Engineer: The target is acyl carrier protein from an unclassified Nitrospirota bacterium, with the sequence: MAVRRTAVHRPQQSAVASQVMEALGDYLNKDQRKLGATLSLREDLGLDSLAIIELLYRIEEAFDLSIPDEDLEKLQTVGDVIVYIEHTLGPKTSPAAAKLTKAKKRK

The starting nanobody, numbered sequentially along its chain, is: QVQLVESGGGLVQAGDSLRLSCAASGRTFSIYAMGWFRQAPGKERERVASIVLRSGRTDYADSVKGRFTISRDNAKRTLYLQMNTLKPEDTAVYYCAALTRSRAWYWGQGTQVTVSS

The two are predicted to dock like this:
């Protein structure tokens, strides 16, 4: 199986940002092209606390990451979510790519 | 692992008030957020109100803002929904729901609220 890497730079992570926009569009039943990083989850997308938490849990599963409880309420915009995921995944490229490359080194 | 039991539903007249309760038991320490949902005959279930237990942040559907109040007793594992100025369109089965940190949803059995004009 090919290892996937995320070559990230510039303000947009084409892979992560695209995946987040697609997941948001699917969850909200909205055209992902009408979504933007500056949109507020509450004010612009109309999500209440339960909807936001459920969305963020789906994101945890999709990206295989864990969002601490104290961070859940800090993610207020679509861009906040994208940046958070990028920062969480950035120290190790994709989990599959990083693990295959680094597993031969240790672990 | 979490059990939710609603109570307080009934038949009331338009303009009346009613308070719903939801007693939580089991592994309630894992609950991150709770809410009230309702489903009228022939309609989809909709969110009515929610509360994040850690911060106390509340959210309400537009149709109930200013009339309904969600709250939790500090010493209890009980969620409340105070419903004021009830209208016939509030008639529904009301469900208590909990979302845990382990990403599991738990639901109560529902309690009927009927508002006659």
């Amino acid at each position: 199986m090919a290892v996937r890497r995320t070559a990230v730079h510039r303000p947009q992570q084409s892979a992560v940002a695209s995946q987040v926009m697609e997941a948001l569009g699917d969850y909200l039943n909205k055209d992902q092209r009408k979504l933007g990083a500056t949109l507020s989850l509450r004010e612009d997308l109309g999500l209440d606390s339960l909807a936001i938490i459920e969305l963020l849990y789906r994101i945890e599963e999709a990206f295989d990451l864990s969002i601490p409880d104290e961070d859940l309420e800090k993610l207020q915009t679509v861009g906040d979510v994208i940046v958070y995921i990028e920062h969480t995944l950035g120290p190790k490229t994709s989990p599959a790519a990083a693990k295959l490359t680094k597993a031969k080194k240790r672990k | 692992q979490v059990q939710l039991v609603e109570s307080g539903g009934g038949l009331v007249q338009a303009g009346d008030s009613l308070r719903l309760s939801c007693a939580a038991s089991g592994r309630t320490f894992s609950i991150y957020a709770m809410g009230w949902f309702r489903q009228a005959p022939g309609k989809e279930r909709e969110r009515v109100a929610s509360i994040v237990l850690r911060s106390g942040r509340t959210d309400y559907a537009d149709s109930v803002k200013g009339r309904f109040t969600i709250s939790r007793d500090n010493a209890k594992r009980t969620l409340y929904l105070q419903m004021n100025t009830l209208k016939p369109e509030d008639t529904a089965v009301y469900y208590c729901a909990a979302l845990t940190r382990s990403r599991a949803w738990y639901w109560g059995q529902g309690t009927q609220v009927t508002v006659s004009s």

Analyst: All structures and binding effects here come from computation, and none is a measurement.

Engineer: The first trial changes binder R to E at position 54 and D to S at 59 in CDR2, and L to I at 99 in CDR3. What happens?

Analyst: The starting nanobody has no reliable placement on the target, so the old contacts are unknown. The variant ranks lower and is equally unsettled, leaving no contacts to explain why. The start remains the working design.

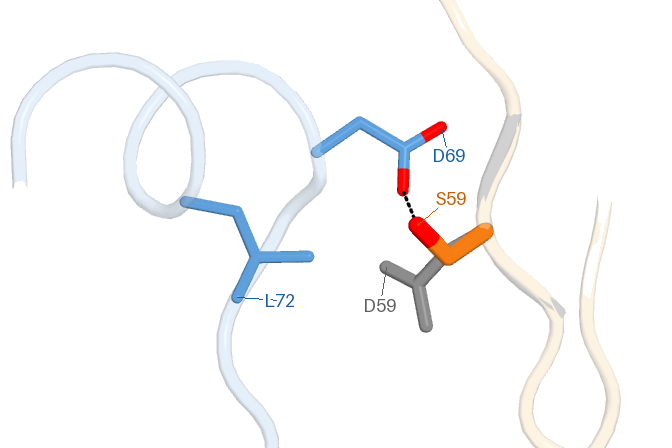
D to S at 59 near target D69 and L72, with the old binder laid onto the new pose, the old side chain gray, the new orange and target residues blue. Throughout, dashed lines are the polar contacts of just the one model drawn; the discussion ignores those that don't recur across predictions.

Engineer: What about Y to R at 32 in CDR1, with A to E at 104 and W to Y at 105 in CDR3, where the old contacts are also unknown?

Analyst: This ranks higher and becomes the working design, now with a defined pose. Binder R32 forms a salt bridge with target D69, hydrogen-bonds to Y57 and the I67 backbone, and lies against Y57 and L72. Binder Y105 rests on target E54, while E104 makes no lasting contact. Arginine's long stem and positive tip plausibly suit this partly greasy, partly acidic patch, but no mutation is isolated.

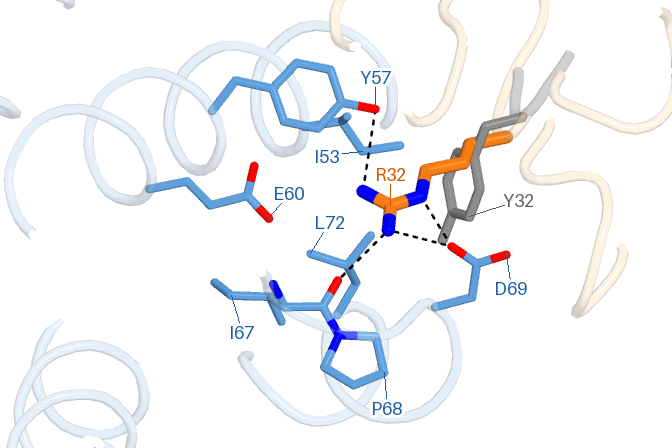
Y to R at 32, with target Y57, I67, D69 and L72.

Engineer: Next come S to D at 50, R to K at 54, D to N at 59 and Y to F at 105. What do the old residues touch?

Analyst: On the target, they respectively rest on L50, pair with E70, pair with R42 while hydrogen-bonding to S49, and lie against E54. Computed binding goes down sharply, and the pose becomes uncertain. Burying a charge beside leucine or neutralizing binder D59 could each be costly.

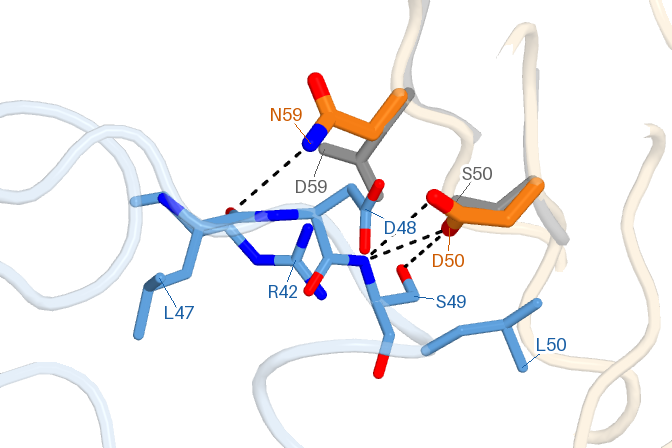
D to N at 59 and S to D at 50, with target R42, S49 and L50.

Engineer: And A to S at 33, S to K at 55 and R to K at 103?

Analyst: Binder A33 touches target L50, and S55 hydrogen-bonds to target E73. Binder R103 engages target Y57, E60 and the L65 backbone. The variant ranks far lower, with no trustworthy pose to show which change matters.

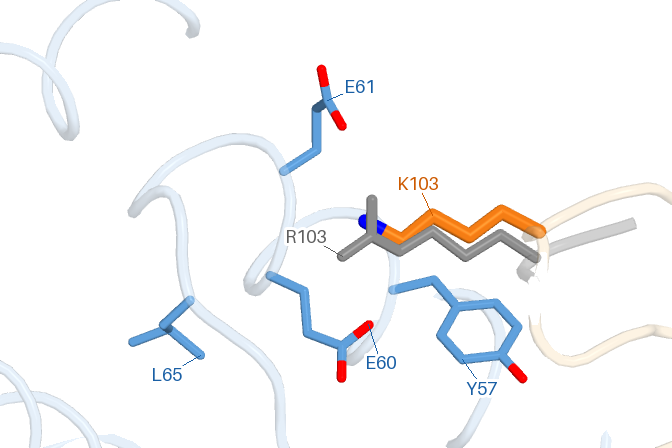
R to K at 103, with target Y57, E60, E61 and L65.

Engineer: Suppose R goes to Q at 32, V to I at 52 in CDR2, and R to E at 103. The arginines pair with target D69 and E60, and the valine grazes target S49 and E73.

Analyst: That is expected to hurt, and the placement is unclear. Removing one positive charge and reversing another probably suits this acidic face poorly.

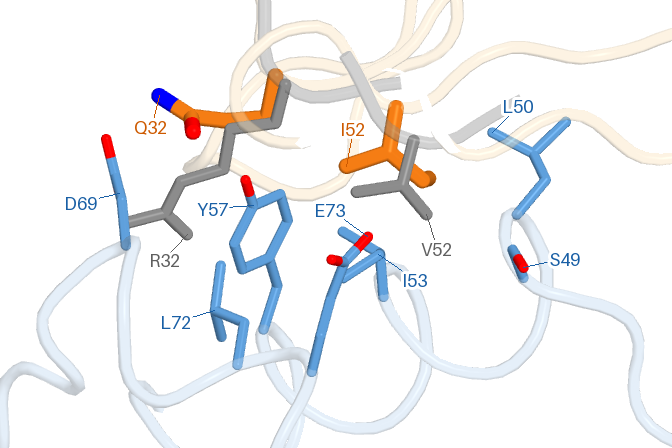
R to Q at 32 and V to I at 52, with target S49, Y57, D69 and E73.

Engineer: What does R to K at 103 do alone, given the arginine's hold on target Y57, E60 and L65?

Analyst: The ranking is about level, so the working design stays. Lysine still lies against target Y57 and forms its salt bridge with E61 instead. Neighboring acids seem to accommodate either positive side chain. This points to the changes at 33 and 55, or the combination, for the earlier three-mutation drop.

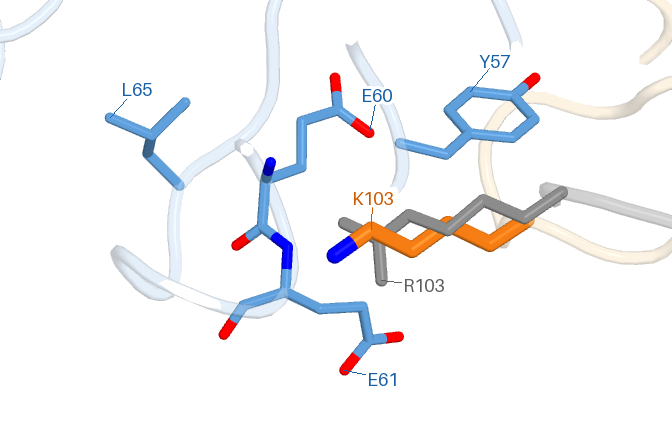
R to K at 103, with target Y57, E60, E61 and L65.

Engineer: Binder R57 in CDR2 sits against target R42, another positive charge. How does R to S at 57 fare?

Analyst: It is predicted to bind worse, without a dependable pose. Relieving the apparent repulsion is not enough here, perhaps because the arginine also supplies useful packing.

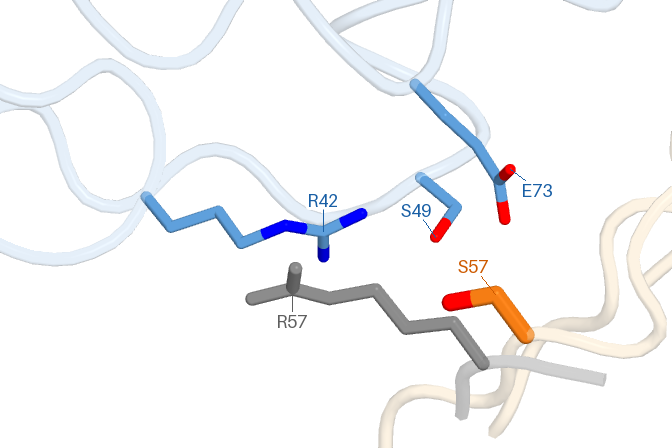
R to S at 57, with target R42, S49 and E73.

Engineer: Now G to W at 35, S to R at 55, R to M at 103 and Y to H at 105?

Analyst: The old residues respectively skim target L50, hydrogen-bond to E73, pair with E60 and rest on E54. This ranks far lower and finds no clear placement. Tryptophan may not fit in a glycine's space, and methionine cannot form a salt bridge, though neither effect is separated out.

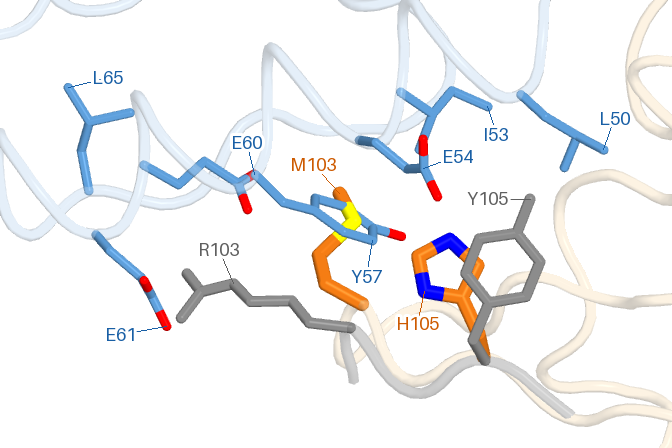
R to M at 103 and Y to H at 105, laid onto the earlier pose, with target E54, Y57 and E60.

Engineer: What about R to Y at 32, S to D at 55 and L to Y at 99?

Analyst: Binder R32 pairs with target D69, S55 bonds to target E73, and L99 nestles against target L50, I53, E54 and Y57. Computed binding falls steeply, leaving the pose unresolved. Possible causes include losing the arginine's salt bridge and putting an acid beside target E73.

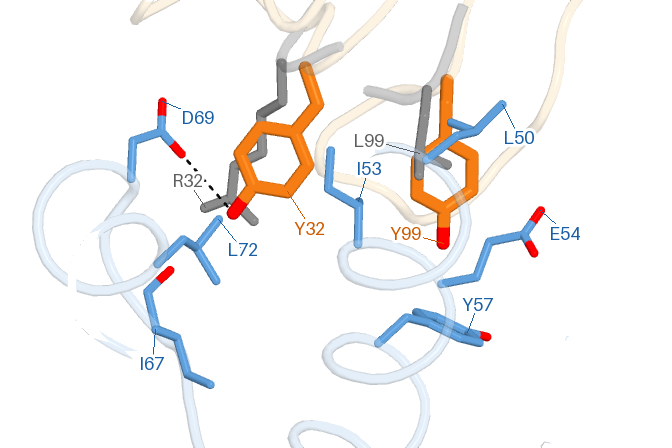
R to Y at 32 and L to Y at 99, with target L50, I53, Y57 and D69.

Engineer: Back at binder R57, which leans on target R42, what does R to W do?

Analyst: It ranks lower, with no settled pose. A ring can stack against arginine, but bulk alone apparently cannot replace the original side chain. The contacts offer no firmer explanation.

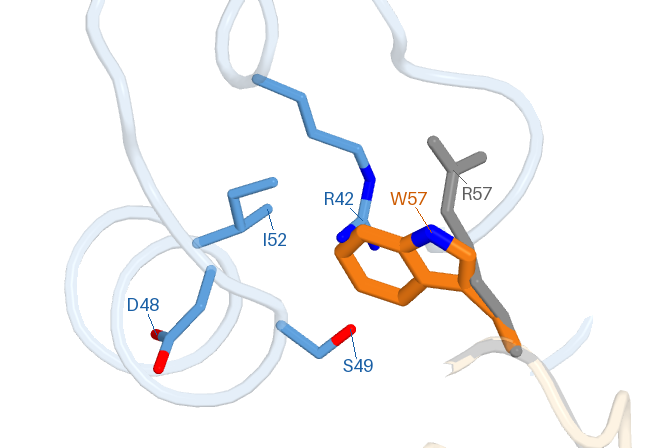
R to W at 57, laid onto the earlier pose, with target R42, D48 and S49.

Engineer: In CDR3, binder T100 hydrogen-bonds to target Y57 through its backbone. What about T to M at 100?

Analyst: This is predicted to bind better and becomes the working design. The backbone bond persists. Elsewhere, binder R32, R47 and R103 gain packing on target I53, L50 and E61 respectively, while binder A33 leaves target L50 and S55 loses its bond to target E73. Methionine adds no direct contact, so the benefit may come from how the loop settles.

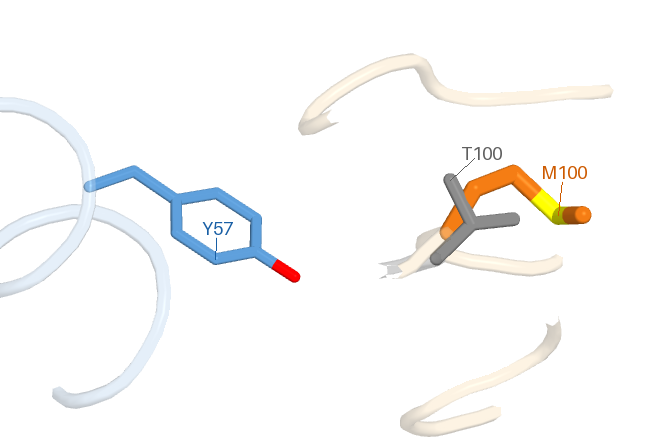
T to M at 100, with target Y57.

Engineer: Next are R to H at 32, V to Q at 52, R to Y at 54 and R to K at 101.

Analyst: Binder R32 and R101 both pair with target D69, R54 lies along target D69 and E70, and V52 brushes target S49 and I53. The set is expected to hurt badly, and no reliable pose emerges. Histidine and tyrosine are mostly uncharged, so the target's acidic patch probably loses favorable partners.

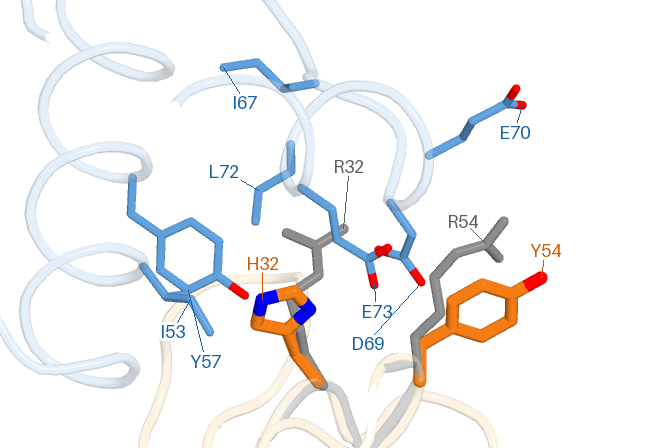
R to Y at 54 and R to H at 32, laid onto the earlier pose, with target Y57, D69 and E70.

Engineer: And V to I at 52 alone, where the valine only just reaches target S49 and I53?

Analyst: Computed binding goes down. The isoleucine packs more fully against both residues, so the contacts do not explain the decline.

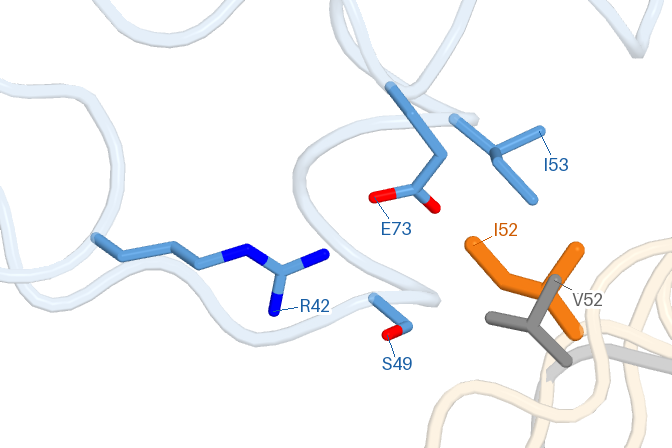
V to I at 52, with target S49 and I53.

Engineer: How about R to H at 32, S to W at 50 and D to Q at 59?

Analyst: Binder R32 engages target Y57 and D69, S50 touches target L50, and D59 holds target R42 and S49. The variant ranks much lower and cannot be placed with confidence. It likely gives up salt bridges at both ends of the interface, and tryptophan may crowd the leucine.

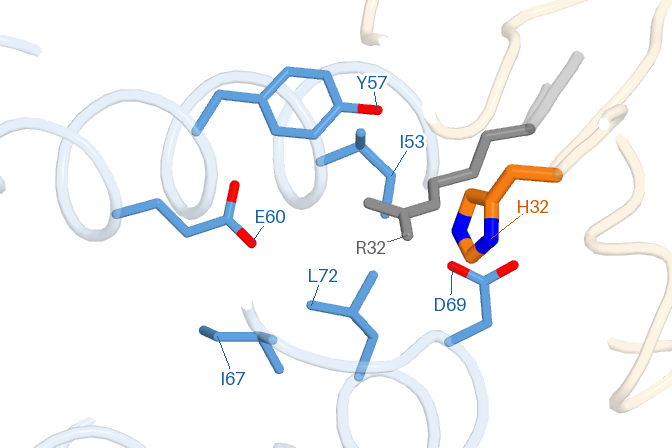
R to H at 32, with target I53, Y57 and D69.

Engineer: Then S to I at 50, R to G at 57, R to Y at 101 and Y to T at 105?

Analyst: The old residues respectively contact target L50, lean on R42, pair with D69 and hydrogen-bond to E54. Predicted binding is much worse, with no clear pose. Lost charge, lost packing or a looser CDR2 could all contribute.

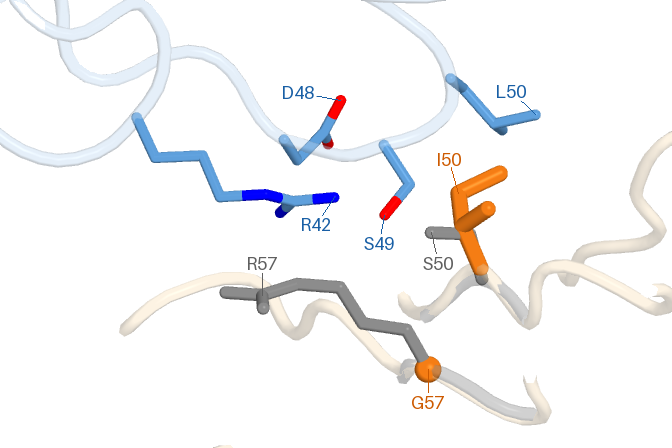
S to I at 50 and R to G at 57, laid onto the earlier pose, with target R42, S49 and L50.

Engineer: What about V to I at 52, R to S at 57, T to A at 58 and R to K at 103?

Analyst: Binder V52 grazes target S49 and I53, R57 abuts target R42, and T58 has no stable contact. Binder R103 lies on target Y57 and E61 and pairs with E60. The combination ranks higher and becomes the working design.

Binder S57 now hydrogen-bonds to target R42 and, through its backbone, to S49. Binder I52 packs against target S49 and I53, while A58 just brushes target R42 and S49. Binder K103 pairs with target E61, and R32 picks up target E60 while giving up its bond to Y57 and its contact with L72.

Engineer: Yet the mutations at 52 and 57 each rank lower alone.

Analyst: Yes, and the one at 103 is neutral alone, although the single trials at 57 and 103 precede M100. The changes may let CDR2 seat differently together. None can take the credit, including A58, which never appears alone.

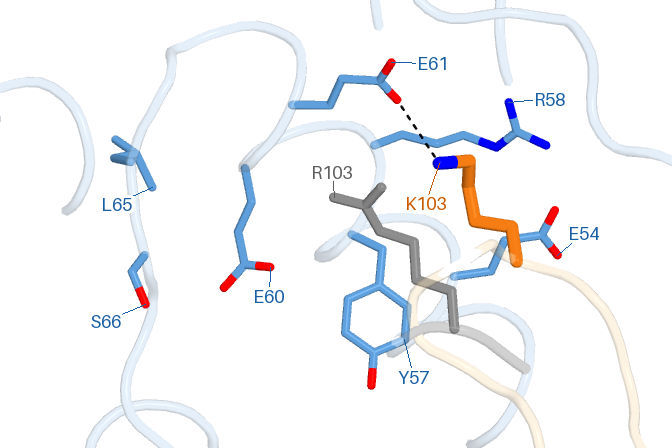
R to K at 103, with target E54, Y57, R58, E60 and E61.

Engineer: Now R to D at 32, S to A at 57 and Y to N at 105?

Analyst: Binder R32 bridges target E60 and D69, S57 bonds to target R42 and S49, and Y105 rests on target L50 and R106. Computed binding drops heavily and the pose loses definition. Aspartate between two acids is a likely cause, though a hydroxyl and a ring also disappear.

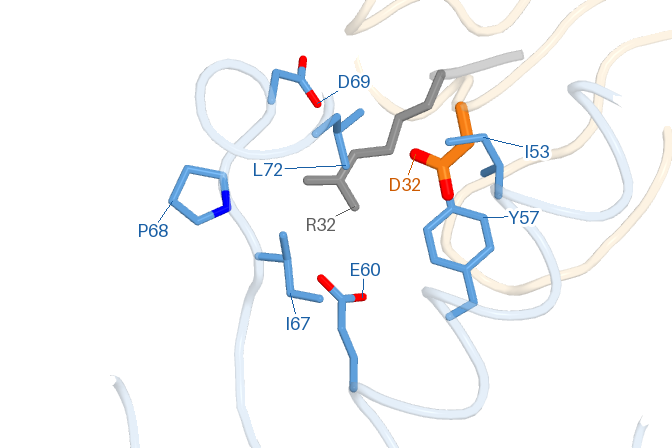
R to D at 32, laid onto the earlier pose, with target Y57, E60 and D69.

Engineer: And S to D at 57, L to Y at 99 and R to Q at 101?

Analyst: Binder S57 bonds to target R42 and S49, L99 covers target L50, I53, E54 and Y57, and R101 lies on target Y57 and pairs with E60. Predicted binding is essentially unchanged, so the working design stays. Binder D57 only skims its neighbors, Y99 keeps target E54 and Y57, and Q101 keeps target Y57 without the salt bridge. New packing by binder R32 on target D69 and A33 on target S49 may offset the losses.

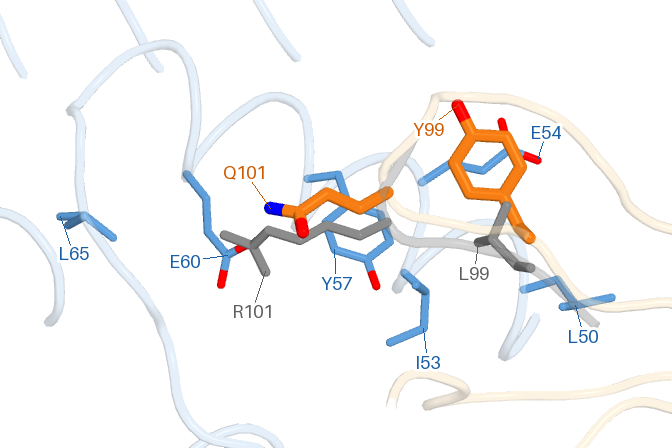
L to Y at 99 and R to Q at 101, with target L50, E54, Y57 and E60.

Engineer: What about I to F at 52, S to T at 57 and M to T at 100?

Analyst: Binder I52 sits against target S49 and I53, S57 bonds to target R42 and S49, and M100 hardly reaches target Y57. This ranks far lower. Binder F52 spreads onto target I52, L72 and E73 as well, and T100 makes a backbone bond to target Y57. However, binder T57 lacks serine's hydrogen bonds, and R32 loses target E60. The ring may displace its neighbors, and reverting M100 may undo an earlier gain.

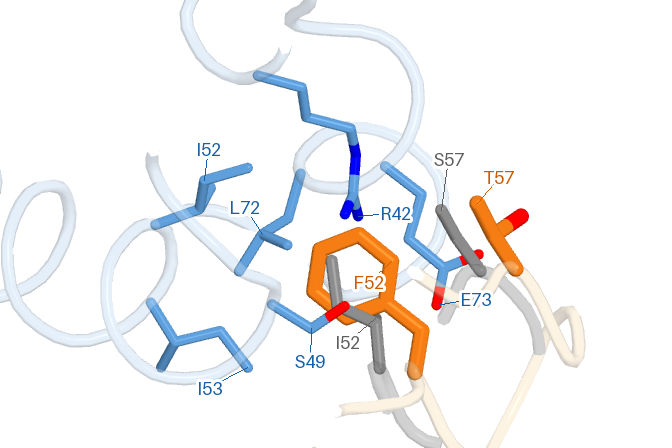
I to F at 52 and S to T at 57, with target R42, S49, I53, L72 and E73.

Engineer: Which design is best overall?

Analyst: It carries R32, I52, S57, A58, M100, K103, E104 and Y105, ranks far above the start and has a confidently predicted interface. Its sequence is: QVQLVESGGGLVQAGDSLRLSCAASGRTFSIRAMGWFRQAPGKERERVASIILRSGSADYADSVKGRFTISRDNAKRTLYLQMNTLKPEDTAVYYCAALMRSKEYYWGQGTQVTVSS

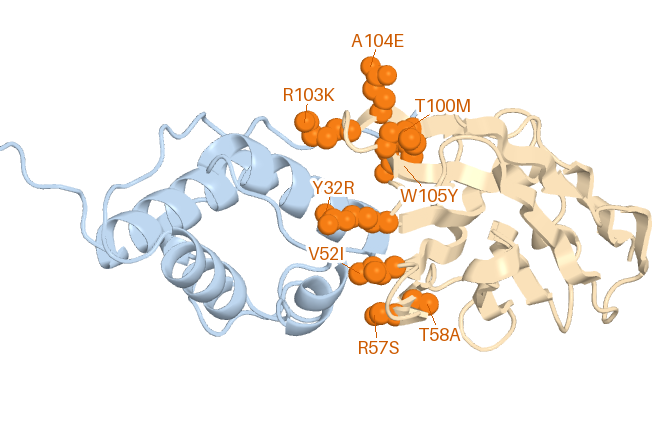
The final complex, with the target pale blue, the binder pale orange and side chains that differ from the start as orange spheres.

Engineer: What does this target want from a binder?

Analyst: The predictions favor positive side chains facing its acids: binder R32 at target E60 and D69, R54 at E70, lysine or arginine at 103 near E60 and E61, and framework R47 at D48. Binder R101 also pairs with target E60 but appears more replaceable. Target R42 takes the opposite charge from binder D59, which joins S50 and S57 in hydrogen-bonding to target S49.

Between these polar anchors, target L50, I53 and Y57 are covered by binder A33, F37, I52, L99 and Y105. Methionine is favored over threonine at 100, probably for an indirect reason.

The predictions disfavor variants that remove R32 or D59, put bulky rings at 35, 50 or 52, or charge position 55, although all that evidence comes from combined mutations. Extra contact alone does not ensure better predicted binding, and positions 52 and 57 are best judged together with their neighbors.